# Reading an antibody interface on ThiS

The starting design is an antibody Fv modelled against the sulfur carrier protein ThiS from Capsulimonas.

Target: MKIIVNGDERACDEGATIGSFLEGRNLPSKMVVVEYNGEILRRELYGETSLSEGDVLEIVQMMAGG

Starting design: VH: QVQLQESGPGLVKPSQTLSLSCTVSGGSVTEKFALWSWIRQYPGKGLEWIGYILSEEQTEYNPSLKSRITISQHTSENQFSLKLNSVTVADTAVYYCARRRLRRDGGNPIDIWGQGTMVTVSS VL: QSVLTQPPSASGSPGQSVTISCTGTSSNIGYGYYVSWYQHHPGKAPKLIISETSKRPSGVPDRFSGSKSGNTASLTVSGLQAEDEAEYYCSSLNKDFGIVFGGGTKLTVL

A model of the two together, with the target as the first chain:
């Protein structure tokens, strides 16, 4: 299925969660903030939030400093 | 234009809890990807980052202060707050609230500061 | 006890250039994290003048510039003006902490 991540289309596996999507991309959950379909998703919900066709994610890493 | 203003007592006795509020005007404390931050400046010294809140469940605190800090959002008042427990004279400082914005490209500056409020811890 | 080291003072005459250094370690500037610079006039809120090591936010004069090499970042103020007299602080992310700051540099315009 296809989702939008940071403005770009991305393929993901059927049955994927926010948690499994991040793991597949080597993004530690504690080092990111995810906006899921317009709302900031609490980190405790990453593993139980299933992705669907056309879902929109904004993923921001917290590593860089100004 | 977003502006930040600290408020709270200027004098706190040792062992008490320091409580400060930051009022957000010209914007919303619920702004996405804003890290609502507290920073302090010791008399004649540099700055120390205290911590931030993104949401009620997503806070990060300076490890040296973590056991004494609570940072909270108060959406109805458009504010966020700092509580620092068990203060000593070493906690005497100017306290700033600030906005740090997260961006996908990694430019994560503190772009808005409050004017600061002096807190003296003294008997 | 600042994590980043700045000279405590710097000075220059109007029209000259002054460079302020900010030296960190391999856990912050040397790791490759971006550096920010803040200008602080007494009695006012600090103001962001350089982000991402070398970028000027809108409204910041082009006489302010930033760079870094290795563990050291630099702020250069060219064409020095009286209103540039202020305290200047650098900052960076740190691997062990959120943000670390320099101790500040008091810039005097002679």

Numbering runs sequentially along each chain. Heavy-chain Phe33, Leu54 and Leu102 cover a hydrophobic patch formed by target Val33, Ile40, Val60 and Met62. Around it, heavy-chain Lys32, Glu57 and Arg104 form salt bridges with target Glu35, Arg42 and Glu58. The light chain holds the target's tail, from Met63 onward.

The structures and the binding changes are all computed, not measured. Each step mutates the template, the best design so far.

## Step 1

Q: Heavy-chain Lys32 and Arg104 pair with target Glu35 and Glu58, and Gly106 grazes target Ala64; light-chain Ser36 has no steady contact. Does heavy-chain K32E+R104T+G106N with light-chain S36L send predicted binding up, down or flat?

A: Down, with no reliable pose. Removing two positive charges that face target acids is a plausible cause.

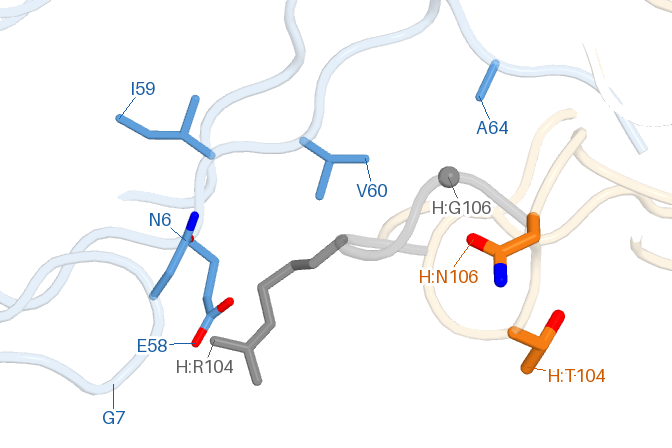
Heavy-chain R104T+G106N overlaid on the earlier pose near target Asn6, Glu58 and Ala64, with old side chains gray, new ones orange and target residues blue. The close-ups each come from a single predicted structure, whose polar contacts are dashed; the discussion ignores those that don't recur across predictions.

## Step 2

Q: Heavy-chain Tyr52 and Leu102 press on target Met62, while Arg103 and Gly106 skim the surface. Is heavy-chain Y52D+L102Y+R103Y+G106M predicted to strengthen or weaken binding?

A: Weaken it, and the pose is uncertain. Aspartate may suit the greasy patch poorly, and tyrosine may crowd the leucine's space.

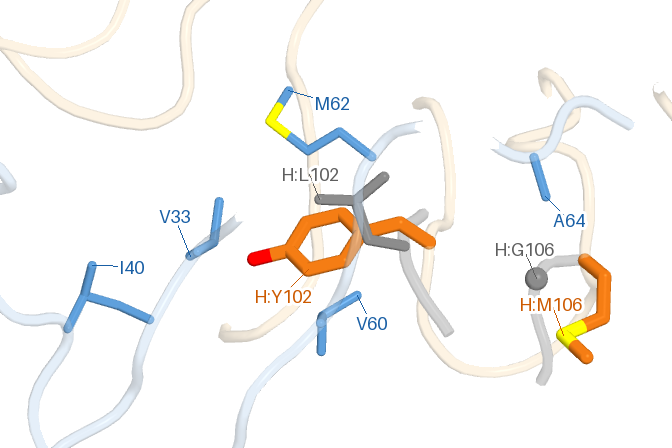
Heavy-chain L102Y+G106M overlaid on the earlier pose near target Val33, Val60 and Met62.

## Step 3

Q: Heavy-chain Leu54 rests on target Val33, heavy-chain Gln58 brushes target Arg43, and light-chain Leu93 meets target Met63. Is heavy-chain L54S+Q58R with light-chain L93F an improvement or a regression?

A: A predicted regression, without a dependable pose. Serine gives up hydrophobic surface, and the new arginine may repel the target's arginines.

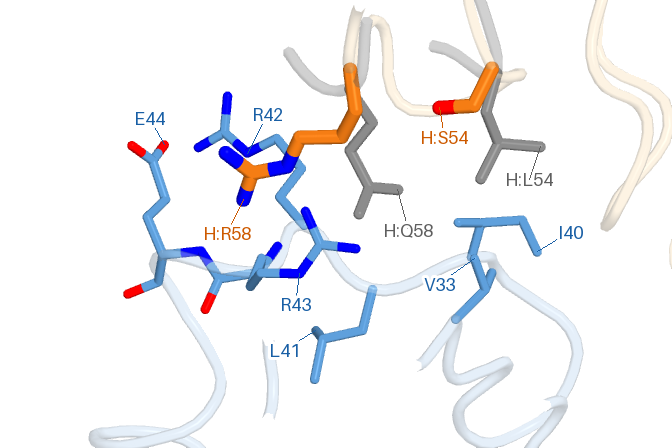
Heavy-chain L54S+Q58R overlaid on the earlier pose near target Val33, Arg42 and Arg43.

## Step 4

Q: Heavy-chain Phe33 covers the hydrophobic patch, Glu57 pairs with target Arg42, and Arg103 grazes target Val60; light-chain Val35 has no steady contact. Heavy-chain F33N+E57D+R103W with light-chain V35T: good idea or bad?

A: Bad, by prediction, and no clear pose emerges. Trading the aromatic ring for a small polar amide is one suspect.

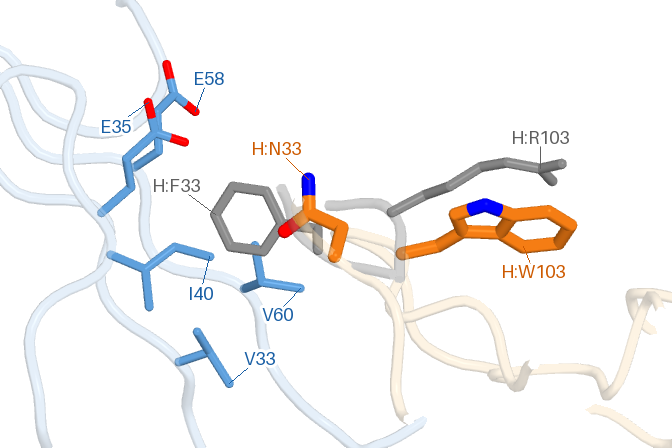
Heavy-chain F33N+R103W near target Val33, Ile40 and Val60.

## Step 5

Q: Heavy-chain Gln58 and Asn108 touch the target lightly, and light-chain Tyr33 leans on target Met63. Can heavy-chain Q58N+N108S with light-chain Y33F be considered beneficial?

A: No, predicted binding hardly moves, so the template stays. Heavy-chain Tyr52 gains a hydrogen bond to target Arg43, and the new phenylalanine still meets target Met63, suggesting the hydroxyl is dispensable.

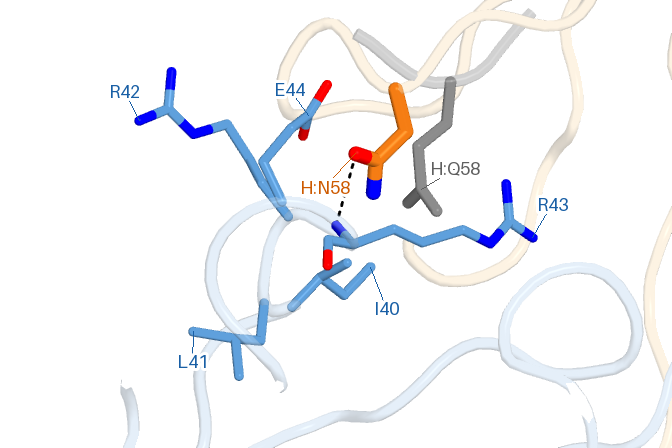
Heavy-chain Q58N beside target Ile40, Arg42 and Arg43.

## Step 6

Q: Heavy-chain Phe33 sits on the patch and Arg104 pairs with target Glu58; light-chain Tyr33 meets target Met63, while Ser36 has no steady partner. Up, down or flat for heavy-chain F33Y+R104E with light-chain Y33M+S36A?

A: Predicted binding goes down, and the placement is unreliable. Turning a salt bridge into two facing acids is a likely contributor.

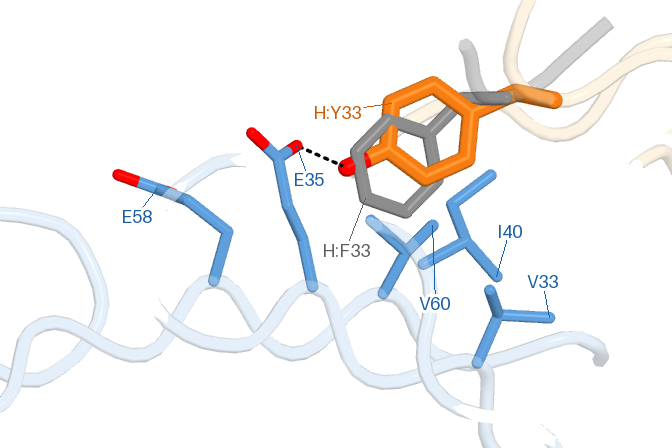
Heavy-chain F33Y near target Val33, Ile40 and Val60.

## Step 7

Q: Heavy-chain Ala34 has no steady contact, heavy-chain Arg100 just reaches target Met62, and light-chain Tyr34 lies along the target's tail. Should heavy-chain A34V+R100W with light-chain Y34Q strengthen or weaken binding?

A: It is predicted to strengthen it, and becomes the template. Heavy-chain Trp100 and light-chain Leu93 now press on target Met62, and heavy-chain Asn108 hydrogen-bonds to the backbone of target Gln61, though light-chain Gln34 only skims the tail. Aromatic rings suit methionine's polarizable sulfur, so the tryptophan may help, but its effect is not isolated.

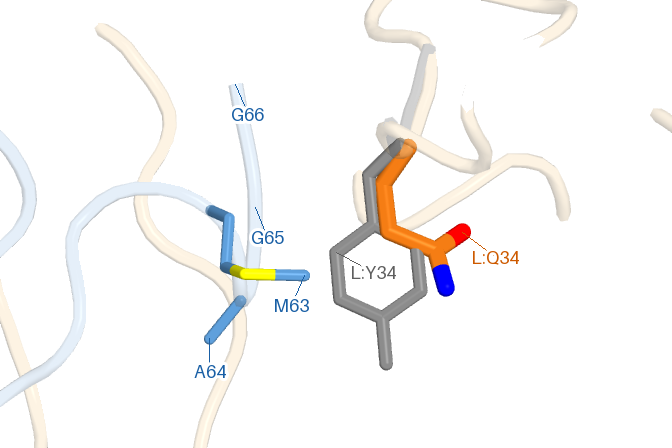
Light-chain Y34Q beside target Met63 to Gly66, with the old binder overlaid on the new pose.

## Step 8

Q: Heavy-chain Asn108 bonds to target Gln61; light-chain Tyr33 and Leu93 share target Met31, Met62 and Met63. Does heavy-chain N108L with light-chain Y33I+L93Y improve on the template or regress?

A: It regresses in the prediction. The backbone hydrogen bond disappears, and light-chain Tyr93 reaches target Met31 but leaves Met63. Leucine may fit between the tail's methionines better than a rigid ring.

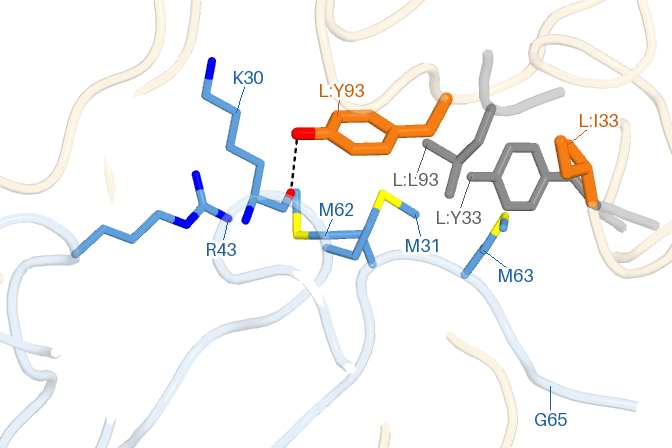
Light-chain Y33I+L93Y among target Met31, Met62 and Met63.

## Step 9

Q: Heavy-chain Phe33 spans target Val33, Glu35, Ile40, Glu58 and Val60; light-chain Ser91 has no steady contact. Is heavy-chain F33R with light-chain S91T a good idea?

A: No, modelled binding drops. The arginine forms salt bridges with both target glutamates but abandons target Val33 and Ile40. Charge pairs, which compete with water, apparently cannot replace that hydrophobic cover.

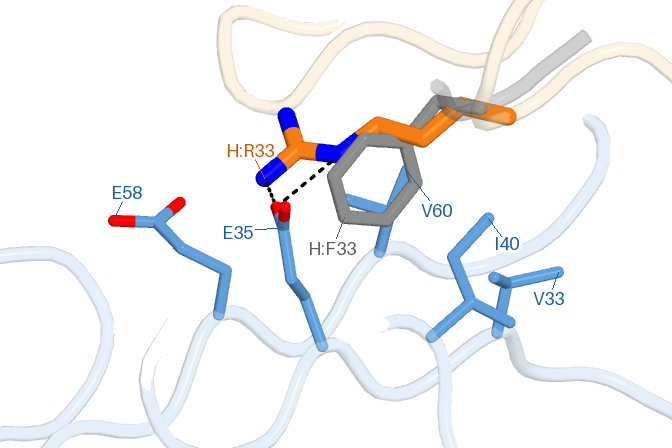
Heavy-chain F33R near target Glu35, Glu58 and Val60.

## Step 10

Q: Heavy-chain Tyr52 hydrogen-bonds to target Arg43 and rests on Met62, and heavy-chain Gly107 grazes target Ala64. Heavy-chain Pro109 and light-chain Val35 lack steady contacts. Is heavy-chain Y52E+G107T+P109L with light-chain V35A beneficial?

A: No, it is predicted to be strongly detrimental, with no trustworthy pose. An acid again replaces the ring beside target Met62, and replacing glycine and proline may reshape CDR-H3.

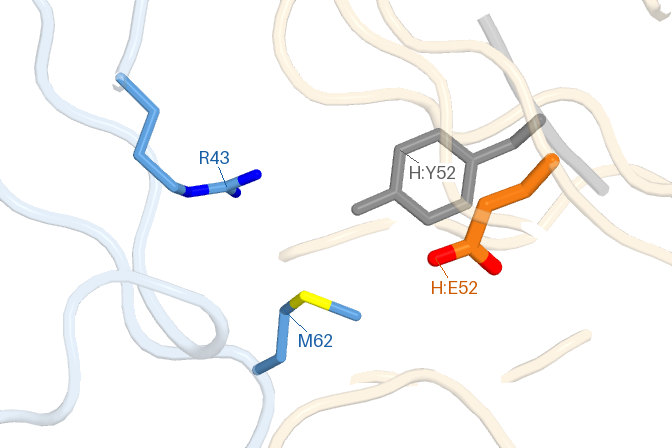
Heavy-chain Y52E near target Arg43 and Met62.

## Step 11

Q: Heavy-chain Lys32 pairs with target Glu35, Glu56 has no steady partner, and Asn108 bonds to target Gln61; light-chain Tyr33 touches target Met31 and Met63. Up, down or flat for heavy-chain K32T+E56V+N108S with light-chain Y33F?

A: Up in the prediction, making this the template. Heavy-chain Val56 nestles against target Ile40 and Arg42, with a backbone hydrogen bond to the latter. That may outweigh the lost salt bridge and Gln61 bond, especially as N108S and Y33F were part of step 5's neutral set.

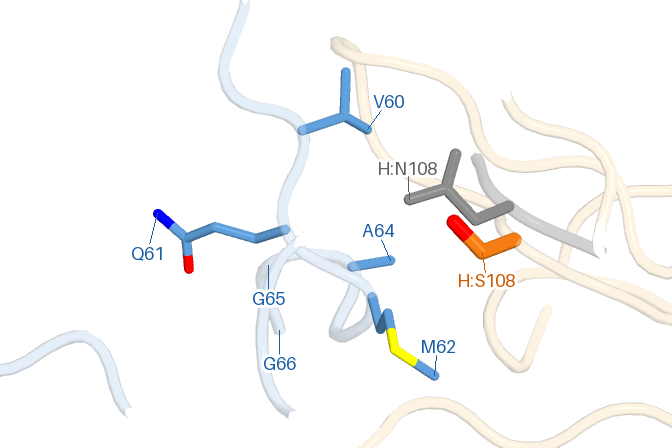
Heavy-chain N108S near target Gln61 and Met62.

## Step 12

Q: Heavy-chain Gln58 lies against target Arg43 and hydrogen-bonds to its backbone; light-chain Thr53 has no steady contact. Is heavy-chain Q58L with light-chain T53D expected to strengthen or weaken binding?

A: Weaken it. Leucine keeps the contact but has no amide for the bond, and heavy-chain Val56 loses target Arg42. The glutamine may anchor this loop.

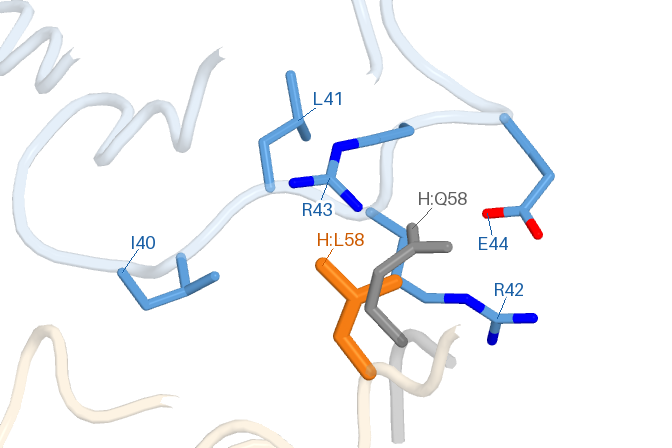
Heavy-chain Q58L beside target Arg42 and Arg43.

## Step 13

Q: Heavy-chain Ser55 and Ser108 graze the target; light-chain Phe97 rests on target Lys30 and Met31, while Thr53 has no steady partner. Is heavy-chain S55G+S108D with light-chain T53D+F97Y an improvement or a regression?

A: A computed regression. Heavy-chain Asp108 gains a bond to target Met63's backbone, but light-chain Tyr97 loses contact and heavy-chain Val56 loses its backbone bond. The neighbouring glycine may loosen CDR-H2.

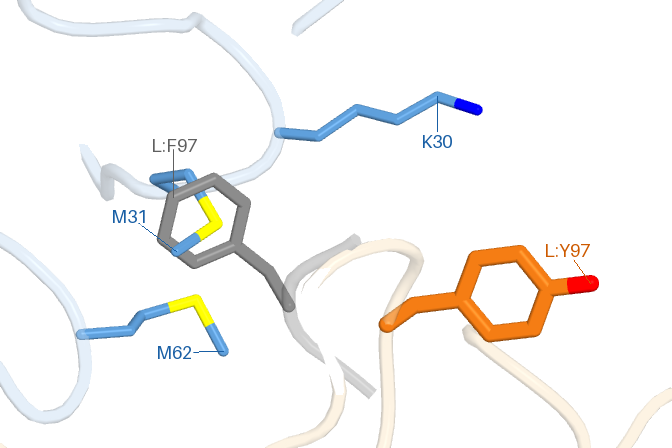
Light-chain F97Y near target Lys30 and Met31.

## Step 14

Q: Heavy-chain Phe33, Tyr52 and Val56 contact the patch and the target's arginines, and light-chain Phe97 meets target Lys30 and Met31. Heavy-chain F33G+Y52F+V56L with light-chain F97D: good idea or bad?

A: Bad: predicted binding falls sharply and the pose is unresolved. Removing two contacting rings and a hydrogen-bonding hydroxyl probably strips away too much.

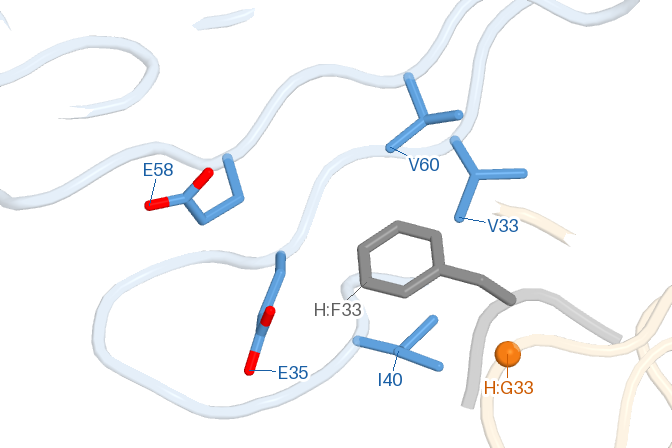
Heavy-chain F33G near target Val33, Ile40 and Val60.

## Step 15

Q: Heavy-chain Thr32 touches target Ile40, and light-chain Phe97 sits on target Lys30 and Met31. Can heavy-chain T32K with light-chain F97Y be considered beneficial?

A: Yes, by prediction, and it becomes the template. The lysine restores the salt bridge to target Glu35 and a bond to target Gly38's backbone, while the tyrosine also reaches target Pro28. Either could help, though the same tyrosine lost contact in step 13, so its fit seems to depend on context.

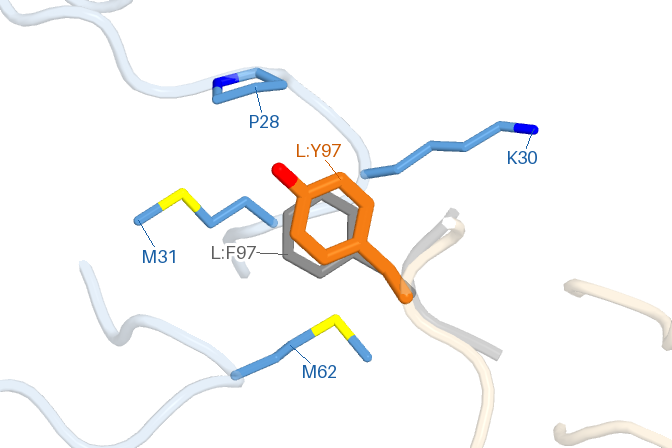
Light-chain F97Y against target Pro28, Lys30 and Met31.

## Step 16

Q: Heavy-chain Glu57 now only brushes target Arg42, and light-chain Pro57 has no steady contact. Up, down or flat for heavy-chain E57D with light-chain P57A?

A: Flat in the prediction, so the template stays. The aspartate keeps the charge and makes a backbone hydrogen bond to target Arg42, with no evident payoff.

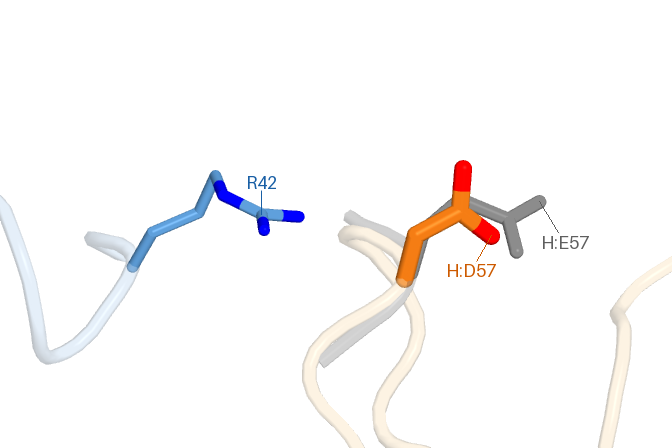
Heavy-chain E57D beside target Arg42.

## Step 17

Q: Heavy-chain Gln58 bonds to target Arg43's backbone, Arg101 has no steady contact, and Arg103 skims target Val60. Should heavy-chain Q58L+R101Q+R103Y strengthen or weaken binding?

A: It is predicted to weaken it. The leucine finds target Val33 and Ile40, but the backbone bonds from heavy-chain positions 56 and 58 both vanish, as in step 12. This edge seems to need polar anchoring.

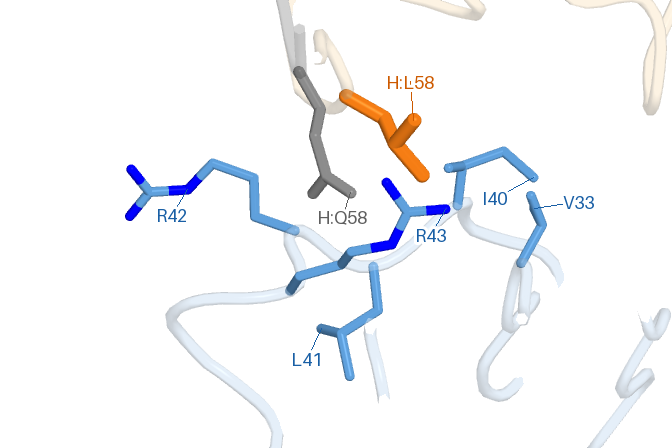
Heavy-chain Q58L near target Val33, Ile40 and Arg43.

## Step 18

Q: Heavy-chain Gly106 grazes target Ala64; light-chain Phe33 meets target Met63, and light-chain Leu93 touches both Met62 and Met63. Is heavy-chain G106L with light-chain F33V+L93R an improvement or a regression?

A: A predicted regression. The arginine bonds to target Lys30's backbone, but heavy-chain Glu60 loses its salt bridge to that lysine, and heavy-chain Tyr52 its bond to target Arg43. The added charge may disturb this network.

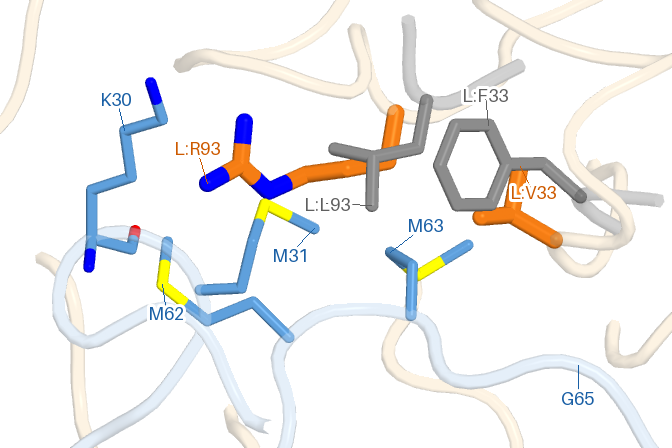
Light-chain F33V+L93R near target Lys30, Met62 and Met63.

## What this target wants

The best design comes from step 15 and carries heavy-chain A34V+E56V+R100W+N108S with light-chain Y33F+Y34Q+F97Y. It is predicted to bind far better than the start, with moderate confidence in the interface.

Final design: VH: QVQLQESGPGLVKPSQTLSLSCTVSGGSVTEKFVLWSWIRQYPGKGLEWIGYILSVEQTEYNPSLKSRITISQHTSENQFSLKLNSVTVADTAVYYCARWRLRRDGGSPIDIWGQGTMVTVSS VL: QSVLTQPPSASGSPGQSVTISCTGTSSNIGYGFQVSWYQHHPGKAPKLIISETSKRPSGVPDRFSGSKSGNTASLTVSGLQAEDEAEYYCSSLNKDYGIVFGGGTKLTVL

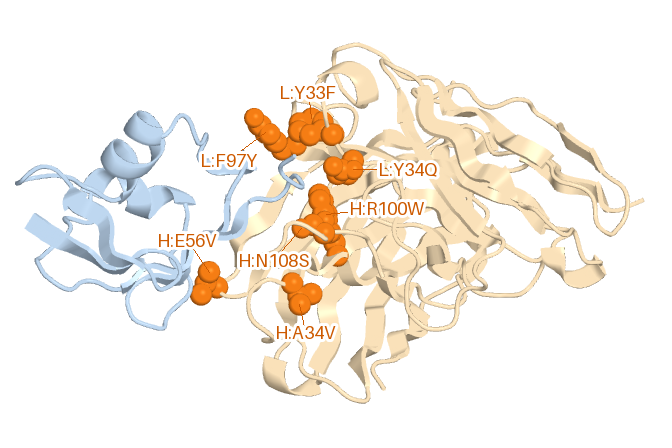
The final complex, with the target pale blue, the binder pale orange and side chains that differ from the start as orange spheres.

The predictions favor a hydrophobic centre, although the grouped mutations leave individual contributions uncertain. Heavy-chain Phe33, Leu54, Val56 and Leu102 cover target Val33, Ile40 and Val60. Heavy-chain Tyr52 and Trp100 put rings against target Met62, while light-chain Leu93 and Phe33 hold Met63. Light-chain Tyr97 covers target Pro28, Lys30 and Met31.

At the rim, they favor matched polar groups: heavy-chain Lys32 and Arg104 facing target Glu35 and Glu58, heavy-chain Glu60 facing target Lys30 and Arg43, and an amide at heavy-chain 58 near target Arg43's backbone.

They disfavor shrinking or charging the central hydrophobic residues, pointing acids at the target's glutamates, and trading CDR-H2's backbone hydrogen bonds for extra hydrophobic contact.